# Reading an antibody interface on a tail fibers protein, one change at a time

The target is a tail fibers protein, and the sequence shown may be one domain of it.

Target sequence: MKFRIVKFSGLNSKGESLVAFSVEYKKYFFSRWKSYYKSEWVYADMKYKTVPILDNCHNLLRALKERNATTIKTVLE

Starting antibody, heavy-chain and light-chain variable domains: VH: EVQLVESGGGLVQPGGSLRLSCSASGFTLSDYSMHWVRQVPGKGLVWISFTSGILDFDAYADSVRGRFIISRDNAKNTLYLEMNNLRGEDTAVYYCARFGSSSSDWGQGTLVTVSS VL: DIQLTQSPDSLAVSLGERATINCKSSQSLRDPQLKQNFLNWYQQRPGQPPRLLIHWASNRASGVPDRFSGSGFGTDFTLTITSLQAEDVAIYYCQQFLSFPYTFGQGTKLEIK

In silico complex, binder last:
């Protein structure tokens, strides 16, 4: 099973930049990527919000990889 | 086994400087985000700083911004907190911590006392 | 900044009984997309560093006895300790990790009556 972090970028109606982040997985090489976690959209320049979100995505990714590699494969919970 | 060991605390006069160290073992420091949290004896926990090599970003609580500098030496697997222009309200036990999604690791803490 | 207020500030509970600690946030800690709550609970026994008890509001950390449970969403969260034991004497903190600065509640001291 493979895992990744994805950054989504967009503009609101006022032209302001927004970002969201996702932790995605796929069971087999041929499978489509599925969302395990996806954040809310936040203003791209609000680092005190975007950095915690991205850091949490990295922590989730790490926990998923560890369970998949070394222990009984279970999703969080 | 994950361990974090703080050192470098002590008595310092107001306006002085001190550098705390946090020696990490059982994991590669540069792969994780790290935090400093302090606790005035008999009082609650206060988050003060964050660093991530992966995200190339440092963050600070307002009370320490501009006076404290978080850094790391990846070759020594060691986190640092450089504390400048120390004040009486900086007197606390200082913890380094690794916060995860489902776990956290903390050192034993090192006491900093700022007194005349 | 997100402020966390715990209640009560202290409580005394008899061995084997239930303790309830509340945490209220000045802003919602819920992710509207996934309905996840960015709140942790920590235990700090006398003379020790903090220990993670509950992450994401309701999930027990590894090695935490199942007499500890967390619940709540949005702005109102609860830590429940059933079958209270002597080793549960500690100060308990809630902590938000939605945005910097990360913040903790003021703490709740739990004692045996």
């Amino acid at each position: 099973m493979k895992f990744r972090i994805v950054k989504f970028s967009g503009l609101n109606s006022k032209g302001e930049s927004l970002v969201a982040f996702s932790v995605e997985y796929k069971k087999y090489f041929f499978s489509r990527w599925k969302s395990y976690y996806k954040s809310e959209w936040v203003y791209a320049d609000m680092k005190y919000k975007t950095v915690p979100i991205l850091d949490n995505c990295h922590n989730l990714l790490r926990a998923l990889k560890e369970r998949n590699a070394t222990t009984i494969k279970t999703v969080l919970e | 086994e994950v361990q974090l060991v703080e050192s470098g605390g002590g008595l310092v006069q107001p306006g002085g400087s001190l550098r705390l160290s946090c020696s990490a073992s059982g994991f590669t420091l540069s792969d994780y985000s790290m935090h400093w949290v302090r606790q005035v004896p008999g009082k609650g926990l206060v988050w003060i700083s964050f660093t991530s090599g992966i995200l190339d970003f440092d963050a600070y609580a307002d009370s320490v911004r501009g006076r404290f500098i978080i850094s790391r030496d990846n070759a020594k697997n060691t986190l640092y907190l450089e504390m400048n222009n120390l004040r009486g309200e900086d007197t606390a036990v200082y913890y380094c911590a690794r916060f995860g999604s489902s776990s956290s690791d903390w050192g034993q803490g090192t006491l900093v006392t700022v007194s005349s | 900044d997100i402020q966390l207020t715990q209640s009560p500030d202290s409580l005394a509970v008899s061995l084997g009984e239930r303790a309830t600690i509340n945490c209220k946030s000045s802003q919602s800690l819920r992710d509207p997309q996934l309905k996840q709550n960015f709140l942790n609970w920590y235990q700090q026994r006398p003379g020790q560093p903090p220990r993670l008890l509950i992450h994401w509001a309701s999930n027990r950390a590894s090695g935490v006895p199942d007499r500890f449970s967390g619940s709540g969403f949005g702005t109102d969260f609860t830590l429940t300790i059933t079958s209270l034991q002597a080793e549960d004497v500690a100060i308990y903190y809630c902590q938000q990790f939605l945005s910097f600065p990360y913040t903790f509640g003021q703490g709740t001291k739990l004692e045996i009556k």

Every structure and every outcome below is a model's prediction, and none of it has been measured in an experiment. Residues are numbered sequentially along each chain.

## Light-chain CDR3 against Pro52 and Asn56

The first candidate is light-chain Y102I. In the starting design, Tyr102 sits in CDR3 and rests against the target's Pro52. The predicted outcome of Y102I is a loss of binding to the target. Ile102 keeps no lasting contact with the target, and heavy-chain Leu55 also lets go of the target's Asp55, while light-chain Asp31 and Leu34 pick up Tyr37 and Tyr36. Isoleucine lacks both the aromatic ring and the hydroxyl of tyrosine, and this change alone can't say which one matters. The starting design remains the current lead.

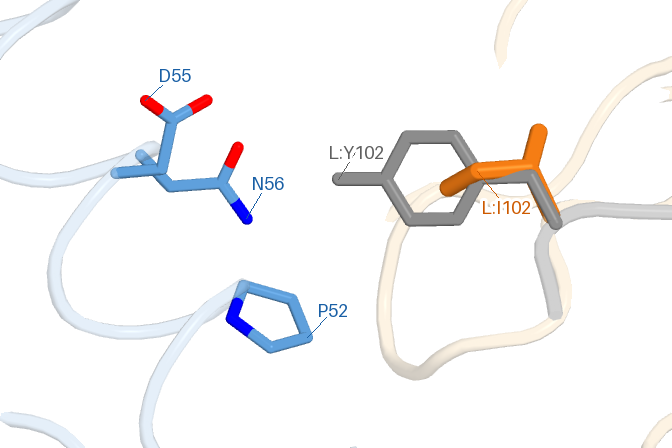
Light-chain Y102I near the target's Pro52, Asp55 and Asn56, with the old side chain in gray, the new one in orange and the target's residues in blue. Here and below, any dashes link polar atoms that lie close in one sampled model; a bond that most other predictions lack is treated as absent in the text.

Next is light-chain F97T, also in CDR3. Phe97 lays its ring against the target's Asn56. The F97T variant's predicted affinity for the target decreases sharply. Thr97 does form a hydrogen bond to Asn56 through its own backbone, and light-chain Trp56 moves onto Asn56 as well, but two heavy-chain contacts disappear: Leu55 with Asp55, and Ser101 with Asn59. The likely reason is size, since threonine is much smaller than phenylalanine and can't cover the same surface. The lead is unchanged.

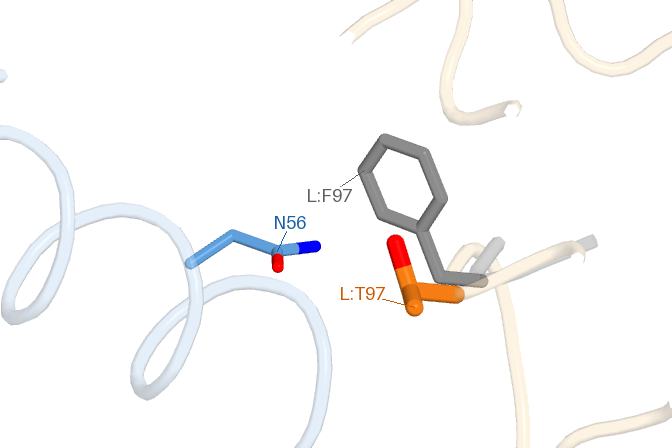
Light-chain F97T beside the target's Asn56.

## Heavy-chain CDR2 over Lys47 to Asp55

Heavy-chain L55F swaps one greasy side chain for a larger, aromatic one. Leu55 is in CDR2, packed on the target's Leu54 and Asp55. When L55F is introduced into the current lead, predicted binding to the target is left essentially unchanged. Phe55 still covers Leu54 and trades Asp55 for Val51. Both side chains are hydrophobic, so one reasonable reading is that this spot asks for a nonpolar group and isn't fussy about its shape. With no gain, the change isn't carried forward.

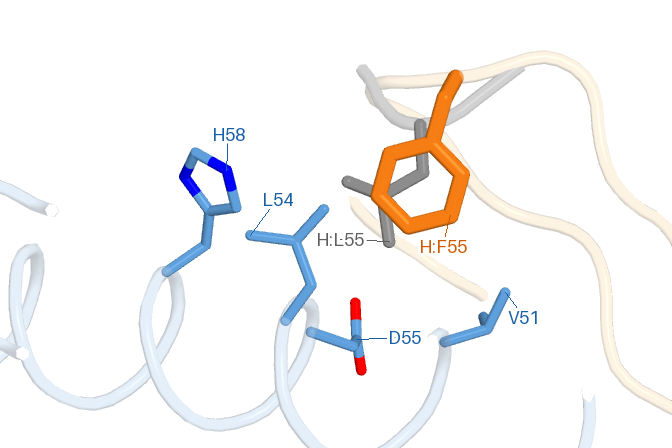
Heavy-chain L55F with the target's Val51, Leu54, Asp55 and His58.

Two positions along, heavy-chain F57L goes the other way, from aromatic to aliphatic. Phe57 spans three target residues, Lys47, Tyr48 and Val51. The F57L variant is a clear drop: it is predicted to bind the target far worse. The model can't settle on a reliable placement for this variant, so there are no new contacts to interpret. Leucine is smaller and has no ring, which probably leaves it short of what Phe57 covers. The starting design is still the lead.

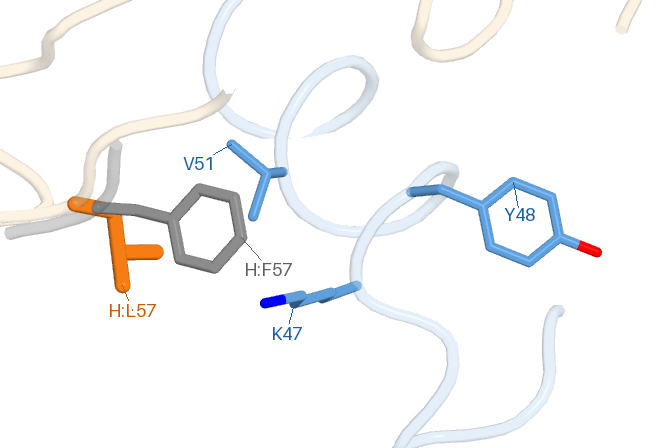
Heavy-chain F57L with the target's Lys47, Tyr48 and Val51.

## Light-chain CDR3 and heavy-chain CDR1 around the same helix

Light-chain Y102F goes back to the tyrosine that rests on the target's Pro52, this time keeping the ring and removing only the hydroxyl. Should Y102F be made, recognition of the target is predicted to deteriorate. Phe102 still packs on Pro52, and light-chain Gln36, Trp56 and Asn59 all gain contacts with the target's Leu76, yet heavy-chain Leu55 again loses Asp55. Set beside Y102I, this suggests that the ring isn't enough and that the hydroxyl contributes something, though no listed contact shows what. The change is set aside.

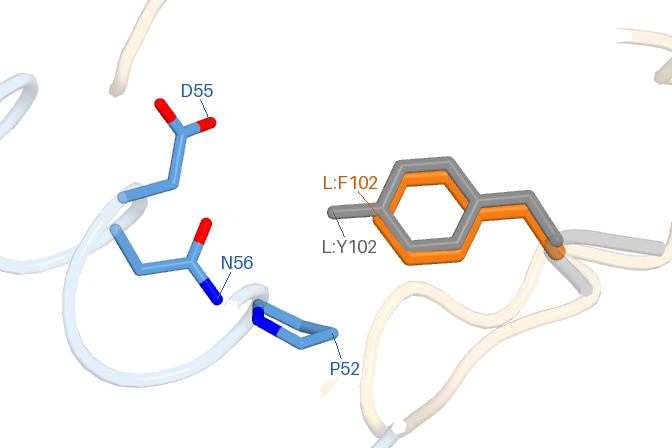
Light-chain Y102F near the target's Pro52, Asp55 and Asn56.

Light-chain F100L changes a central CDR3 residue. Phe100 packs on the target's Tyr48, Val51 and Pro52, and its backbone hydrogen-bonds with the backbone of Tyr48. Our model estimates that F100L greatly diminishes binding. No trustworthy pose comes out for Leu100, so its contacts can't be read. As with F57L on the heavy chain, the inference is that leucine offers too little surface, and no ring, where an aromatic side chain had been covering several residues. The lead stays as it was.

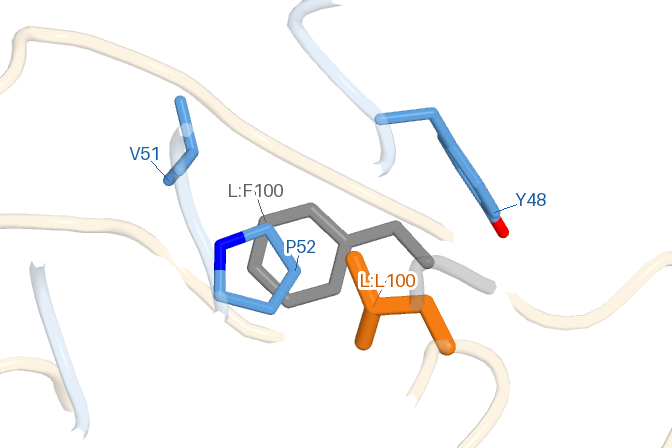
Light-chain F100L with the target's Tyr48, Val51 and Pro52.

Heavy-chain S33R puts a long, charged side chain in CDR1 in place of a very small one. Ser33 hydrogen-bonds to the target's Asp55. The predicted outcome of S33R is a large loss of binding to the target. On paper, a positive charge near an aspartate sounds attractive, but the model finds no dependable arrangement for it. Arginine is far bulkier than serine, so crowding is the more plausible explanation. The starting design is kept once more.

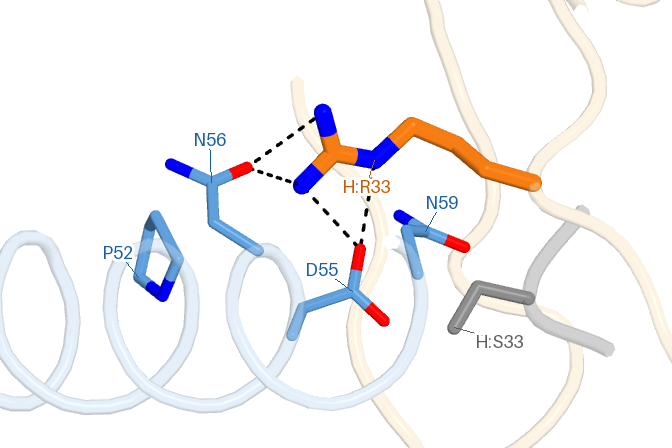
Heavy-chain S33R near the target's Pro52, Asp55, Asn56 and Asn59.

Light-chain S99W makes a similar jump in size, this time in CDR3 and without adding charge. Ser99 touches the target's Lys49. The S99W variant's predicted affinity for the target increases. Trp99 stays on Lys49, light-chain Asp31 now packs on Tyr37, and light-chain Trp56 reaches Leu76. A broad aromatic ring can cover much more of a lysine side chain than serine can, and it also suits the positive charge, which probably accounts for some of the gain. This change is carried forward, so the current lead is now the starting design with S99W.

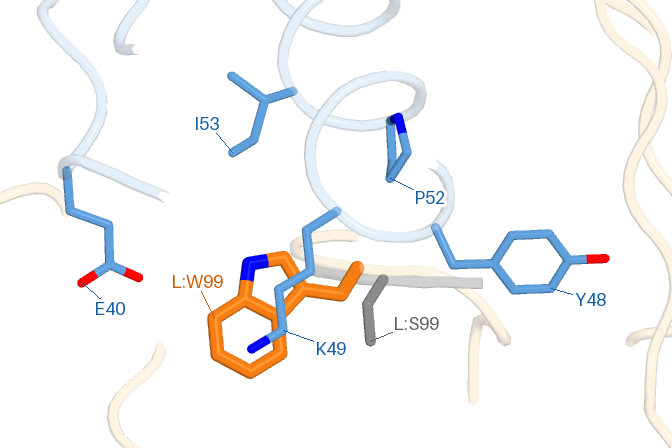
Light-chain S99W with the target's Glu40, Tyr48, Lys49, Pro52 and Ile53.

## Both chains at Tyr48

Heavy-chain A59S is about as small as a change gets: one added hydroxyl. Ala59, in CDR2, packs on the target's Tyr48. When A59S is introduced into the current lead, predicted binding to the target is weakened. Ser59 holds no stable contact with the target, and the neighborhood goes with it. Heavy-chain Phe57 lets go of Tyr48, and so do the hydrogen bonds from the backbone of Tyr60 and from Arg65. Placing a polar group where a methyl had been packed on a ring is a likely cause. The S99W design remains the lead.

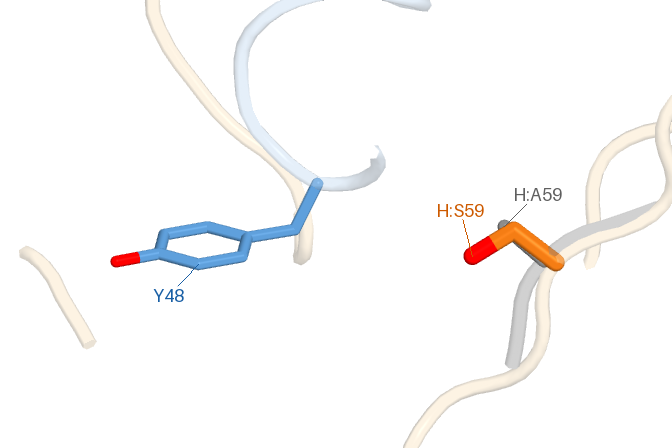
Heavy-chain A59S beside the target's Tyr48.

Light-chain P101T tests a CDR3 residue that does little at the interface directly, as Pro101 only grazes the target's Tyr48. The P101T variant is another drop, predicted to bind the target far worse. The model gives no reliable pose for it. Such a large effect from a residue with so little contact points away from direct touch. Proline restricts the backbone more than threonine does, so the loop that presents Phe100 and Trp99 may be losing its shape, but the contacts can't confirm that. The lead doesn't move.

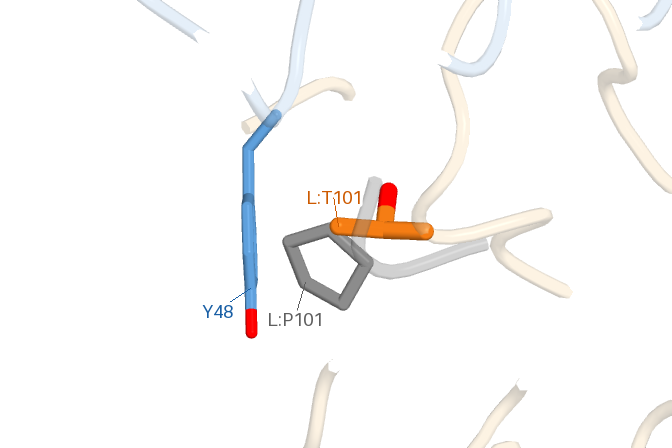
Light-chain P101T near the target's Tyr48, with the variant laid onto the earlier design's pose.

## Light-chain CDR1 along Tyr36 and Tyr37, and back to Phe100

Light-chain Q36F replaces a polar CDR1 side chain with an aromatic one. In the current lead, Gln36 packs on the target's Leu76. Should Q36F be made, recognition of the target is predicted to improve. Phe36 turns up on Tyr36 and Tyr37 instead. Around it, light-chain Gln33 and Lys35 use their side chains to hydrogen-bond to the backbone of Lys38 and Tyr36, and light-chain Phe38 packs on Asn56. The heavy-chain Phe99 backbone hydrogen bond to Asn59 is lost. An aromatic ring is a natural partner for two tyrosines, which fits the gain. The change is kept, and the lead now carries S99W/Q36F, both on the light chain.

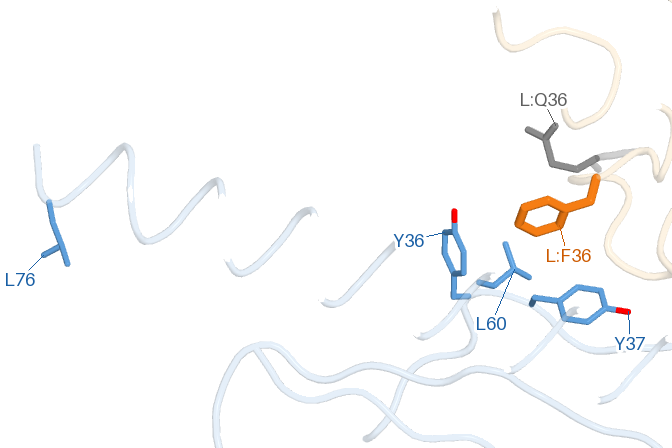
Light-chain Q36F with the target's Tyr36, Tyr37, Leu60 and Leu76.

Light-chain F100Y returns to the CDR3 phenylalanine on Tyr48, Val51 and Pro52, now keeping the ring and adding a hydroxyl. Our model estimates that F100Y diminishes binding. Tyr100 repeats every contact Phe100 made, including the backbone pairing with Tyr48. The losses are on the heavy chain, where Phe50 and Leu55 come off Asp55 and Arg65 no longer packs on Tyr48. A polar hydroxyl among largely nonpolar neighbors may be poorly accommodated. The S99W/Q36F lead stands.

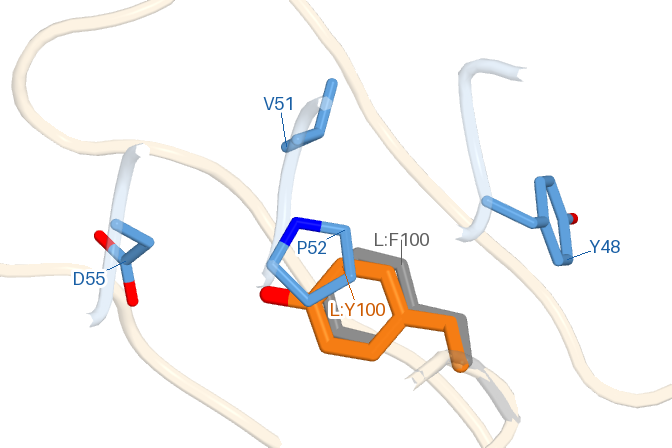
Light-chain F100Y with the target's Tyr48, Val51, Pro52 and Asp55.

Light-chain R30Y sits at the edge of CDR1, where Arg30 has no lasting contact with the target. The predicted outcome of R30Y is a large loss of binding to the target. Tyr30 doesn't touch the target either. What changes is nearby: light-chain Pro32 leaves Ser39 and Glu40, and Gln33 loses its hydrogen bond to Ser35, while Leu34 gains Tyr36 and Tyr37 and heavy-chain Phe99 regains Asn59. The loop seems to settle differently, but these contacts don't explain why the drop is so big. The lead is retained.

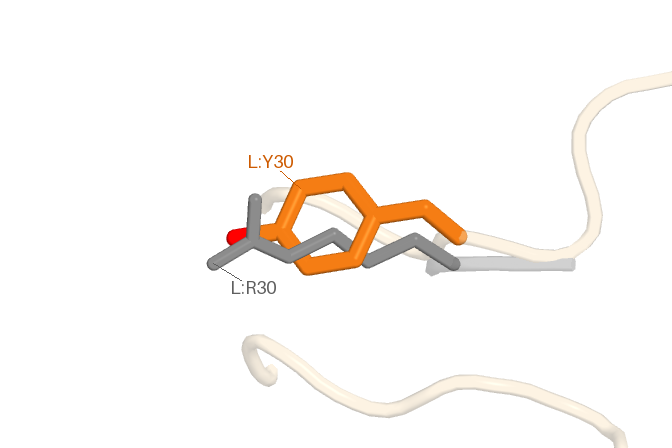
Light-chain R30Y, with no target residue close enough to be drawn.

## Heavy-chain CDR2 again, then light-chain CDR2 and both CDR1 loops

Heavy-chain F57L comes around a second time, now on the S99W/Q36F background. Phe57 still spans the target's Lys47, Tyr48 and Val51. The F57L variant's predicted affinity for the target decreases. This time there is a readable pose, and Leu57 reaches only Val51. Heavy-chain Ala59, Tyr60 and Arg65 all lose contacts with Tyr48. That supports the earlier reading: leucine is too small to do this job. The lead is unchanged.

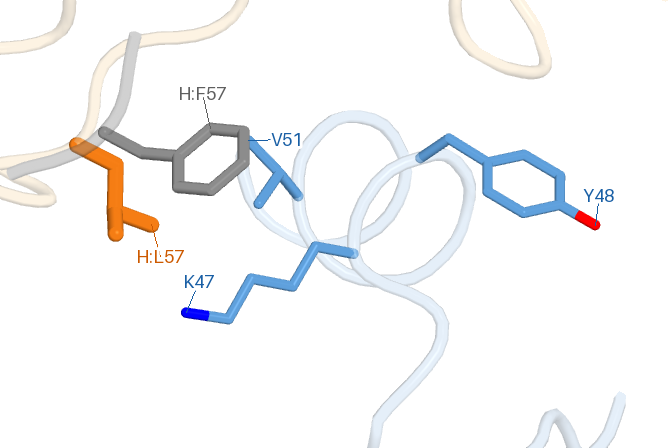
Heavy-chain F57L, on the later background, with the target's Lys47, Tyr48 and Val51.

Light-chain W56F trims the large CDR2 aromatic that packs on the target's Leu60. When W56F is introduced into the current lead, predicted binding to the target is left essentially unchanged. Phe56 still packs on Leu60, although light-chain Gln33 loses its hydrogen bond to the backbone of Lys38. Either aromatic ring appears able to cover a leucine. There is no reason to swap, so Trp56 stays.

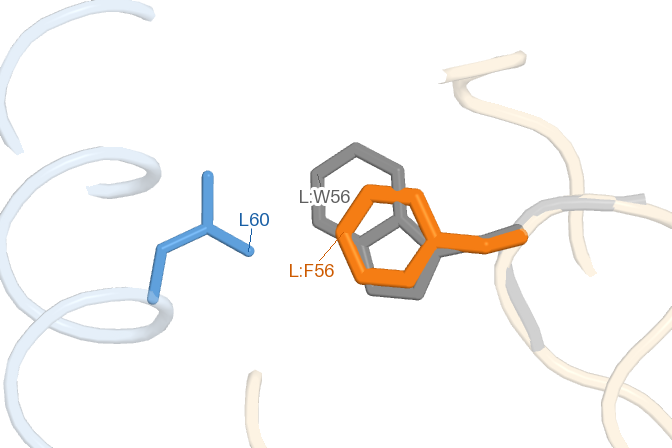
Light-chain W56F beside the target's Leu60.

Light-chain F38I removes a ring from CDR1. Phe38 packs on the target's Tyr37 and Asn56. The F38I variant is neither gain nor loss, with predicted binding about the same. Ile38 just brushes those two residues, and light-chain Gln33 loses the Lys38 backbone. Light-chain Trp56 shifts from Leu60 to Tyr37, and heavy-chain Phe99 recovers its bond to Asn59. The new contacts may offset the lost ones. Phe38 stays in the lead.

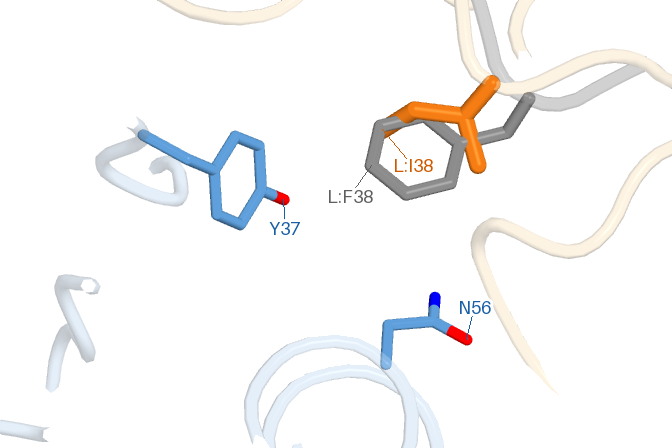
Light-chain F38I with the target's Tyr37 and Asn56.

Heavy-chain S33N revisits the CDR1 serine that hydrogen-bonds to Asp55, with a smaller step up than arginine. Should S33N be made, recognition of the target is predicted to deteriorate. Asn33 keeps the hydrogen bond and packs on Asp55 too, but heavy-chain Phe50 and Leu55 both lose that same residue. The larger side chain probably crowds its neighbors off Asp55. The change isn't adopted.

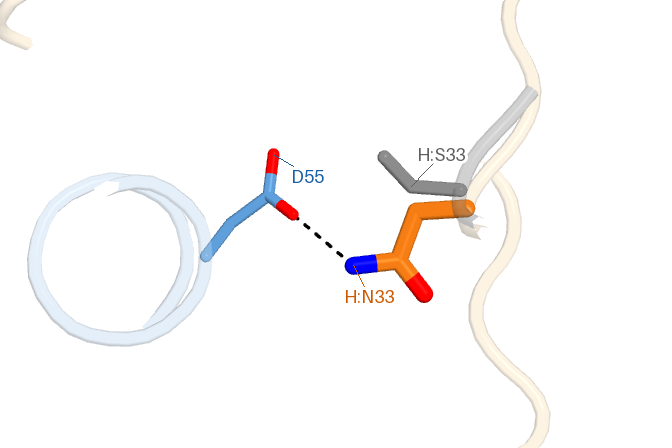
Heavy-chain S33N beside the target's Asp55.

The best design overall is therefore the starting antibody with light-chain S99W/Q36F, predicted to bind far better than the start.

Final design: VH: EVQLVESGGGLVQPGGSLRLSCSASGFTLSDYSMHWVRQVPGKGLVWISFTSGILDFDAYADSVRGRFIISRDNAKNTLYLEMNNLRGEDTAVYYCARFGSSSSDWGQGTLVTVSS VL: DIQLTQSPDSLAVSLGERATINCKSSQSLRDPQLKFNFLNWYQQRPGQPPRLLIHWASNRASGVPDRFSGSGFGTDFTLTITSLQAEDVAIYYCQQFLWFPYTFGQGTKLEIK

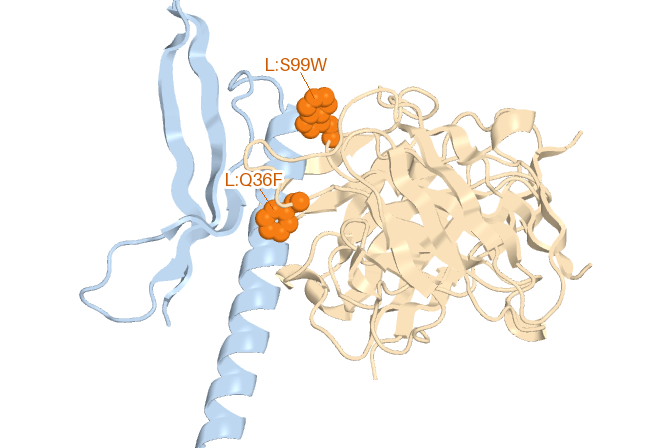
The whole final complex, with the target in pale blue, the binder in pale orange, and the side chains that differ from the start as orange spheres.

## What this target wants from a binder

The predictions favor a broad, mostly aromatic surface over the helical stretch from Lys47 to Asn56. Heavy-chain Phe57 and light-chain Phe100 carry much of it. Leucine fails at both positions, and at 100 even tyrosine costs binding, so plain phenylalanine is the safer choice there. Light-chain Phe97 belongs with them, at least compared with threonine.

The two gains both add aromatic surface on the light chain: tryptophan at 99 over Lys49, and phenylalanine at 36 against Tyr36 and Tyr37. Each was tested singly, so each earns its own credit, but no other side chain was tried at either position.

Close to Asp55 and Tyr48, small is better. Heavy-chain Ser33 loses out to both asparagine and arginine, and heavy-chain Ala59 doesn't tolerate even an added hydroxyl. Light-chain Tyr102 seems to need both its ring and its hydroxyl, for reasons the contacts don't reveal.

Some positions have slack. Heavy-chain 55 accepts leucine or phenylalanine, light-chain 56 accepts tryptophan or phenylalanine, and light-chain 38 accepts phenylalanine or isoleucine, all with little predicted effect.

Finally, be careful with residues that look idle. Light-chain Pro101 and Arg30 barely meet the target, yet the one replacement tried at each is predicted to be very costly. A contact list alone would have missed both.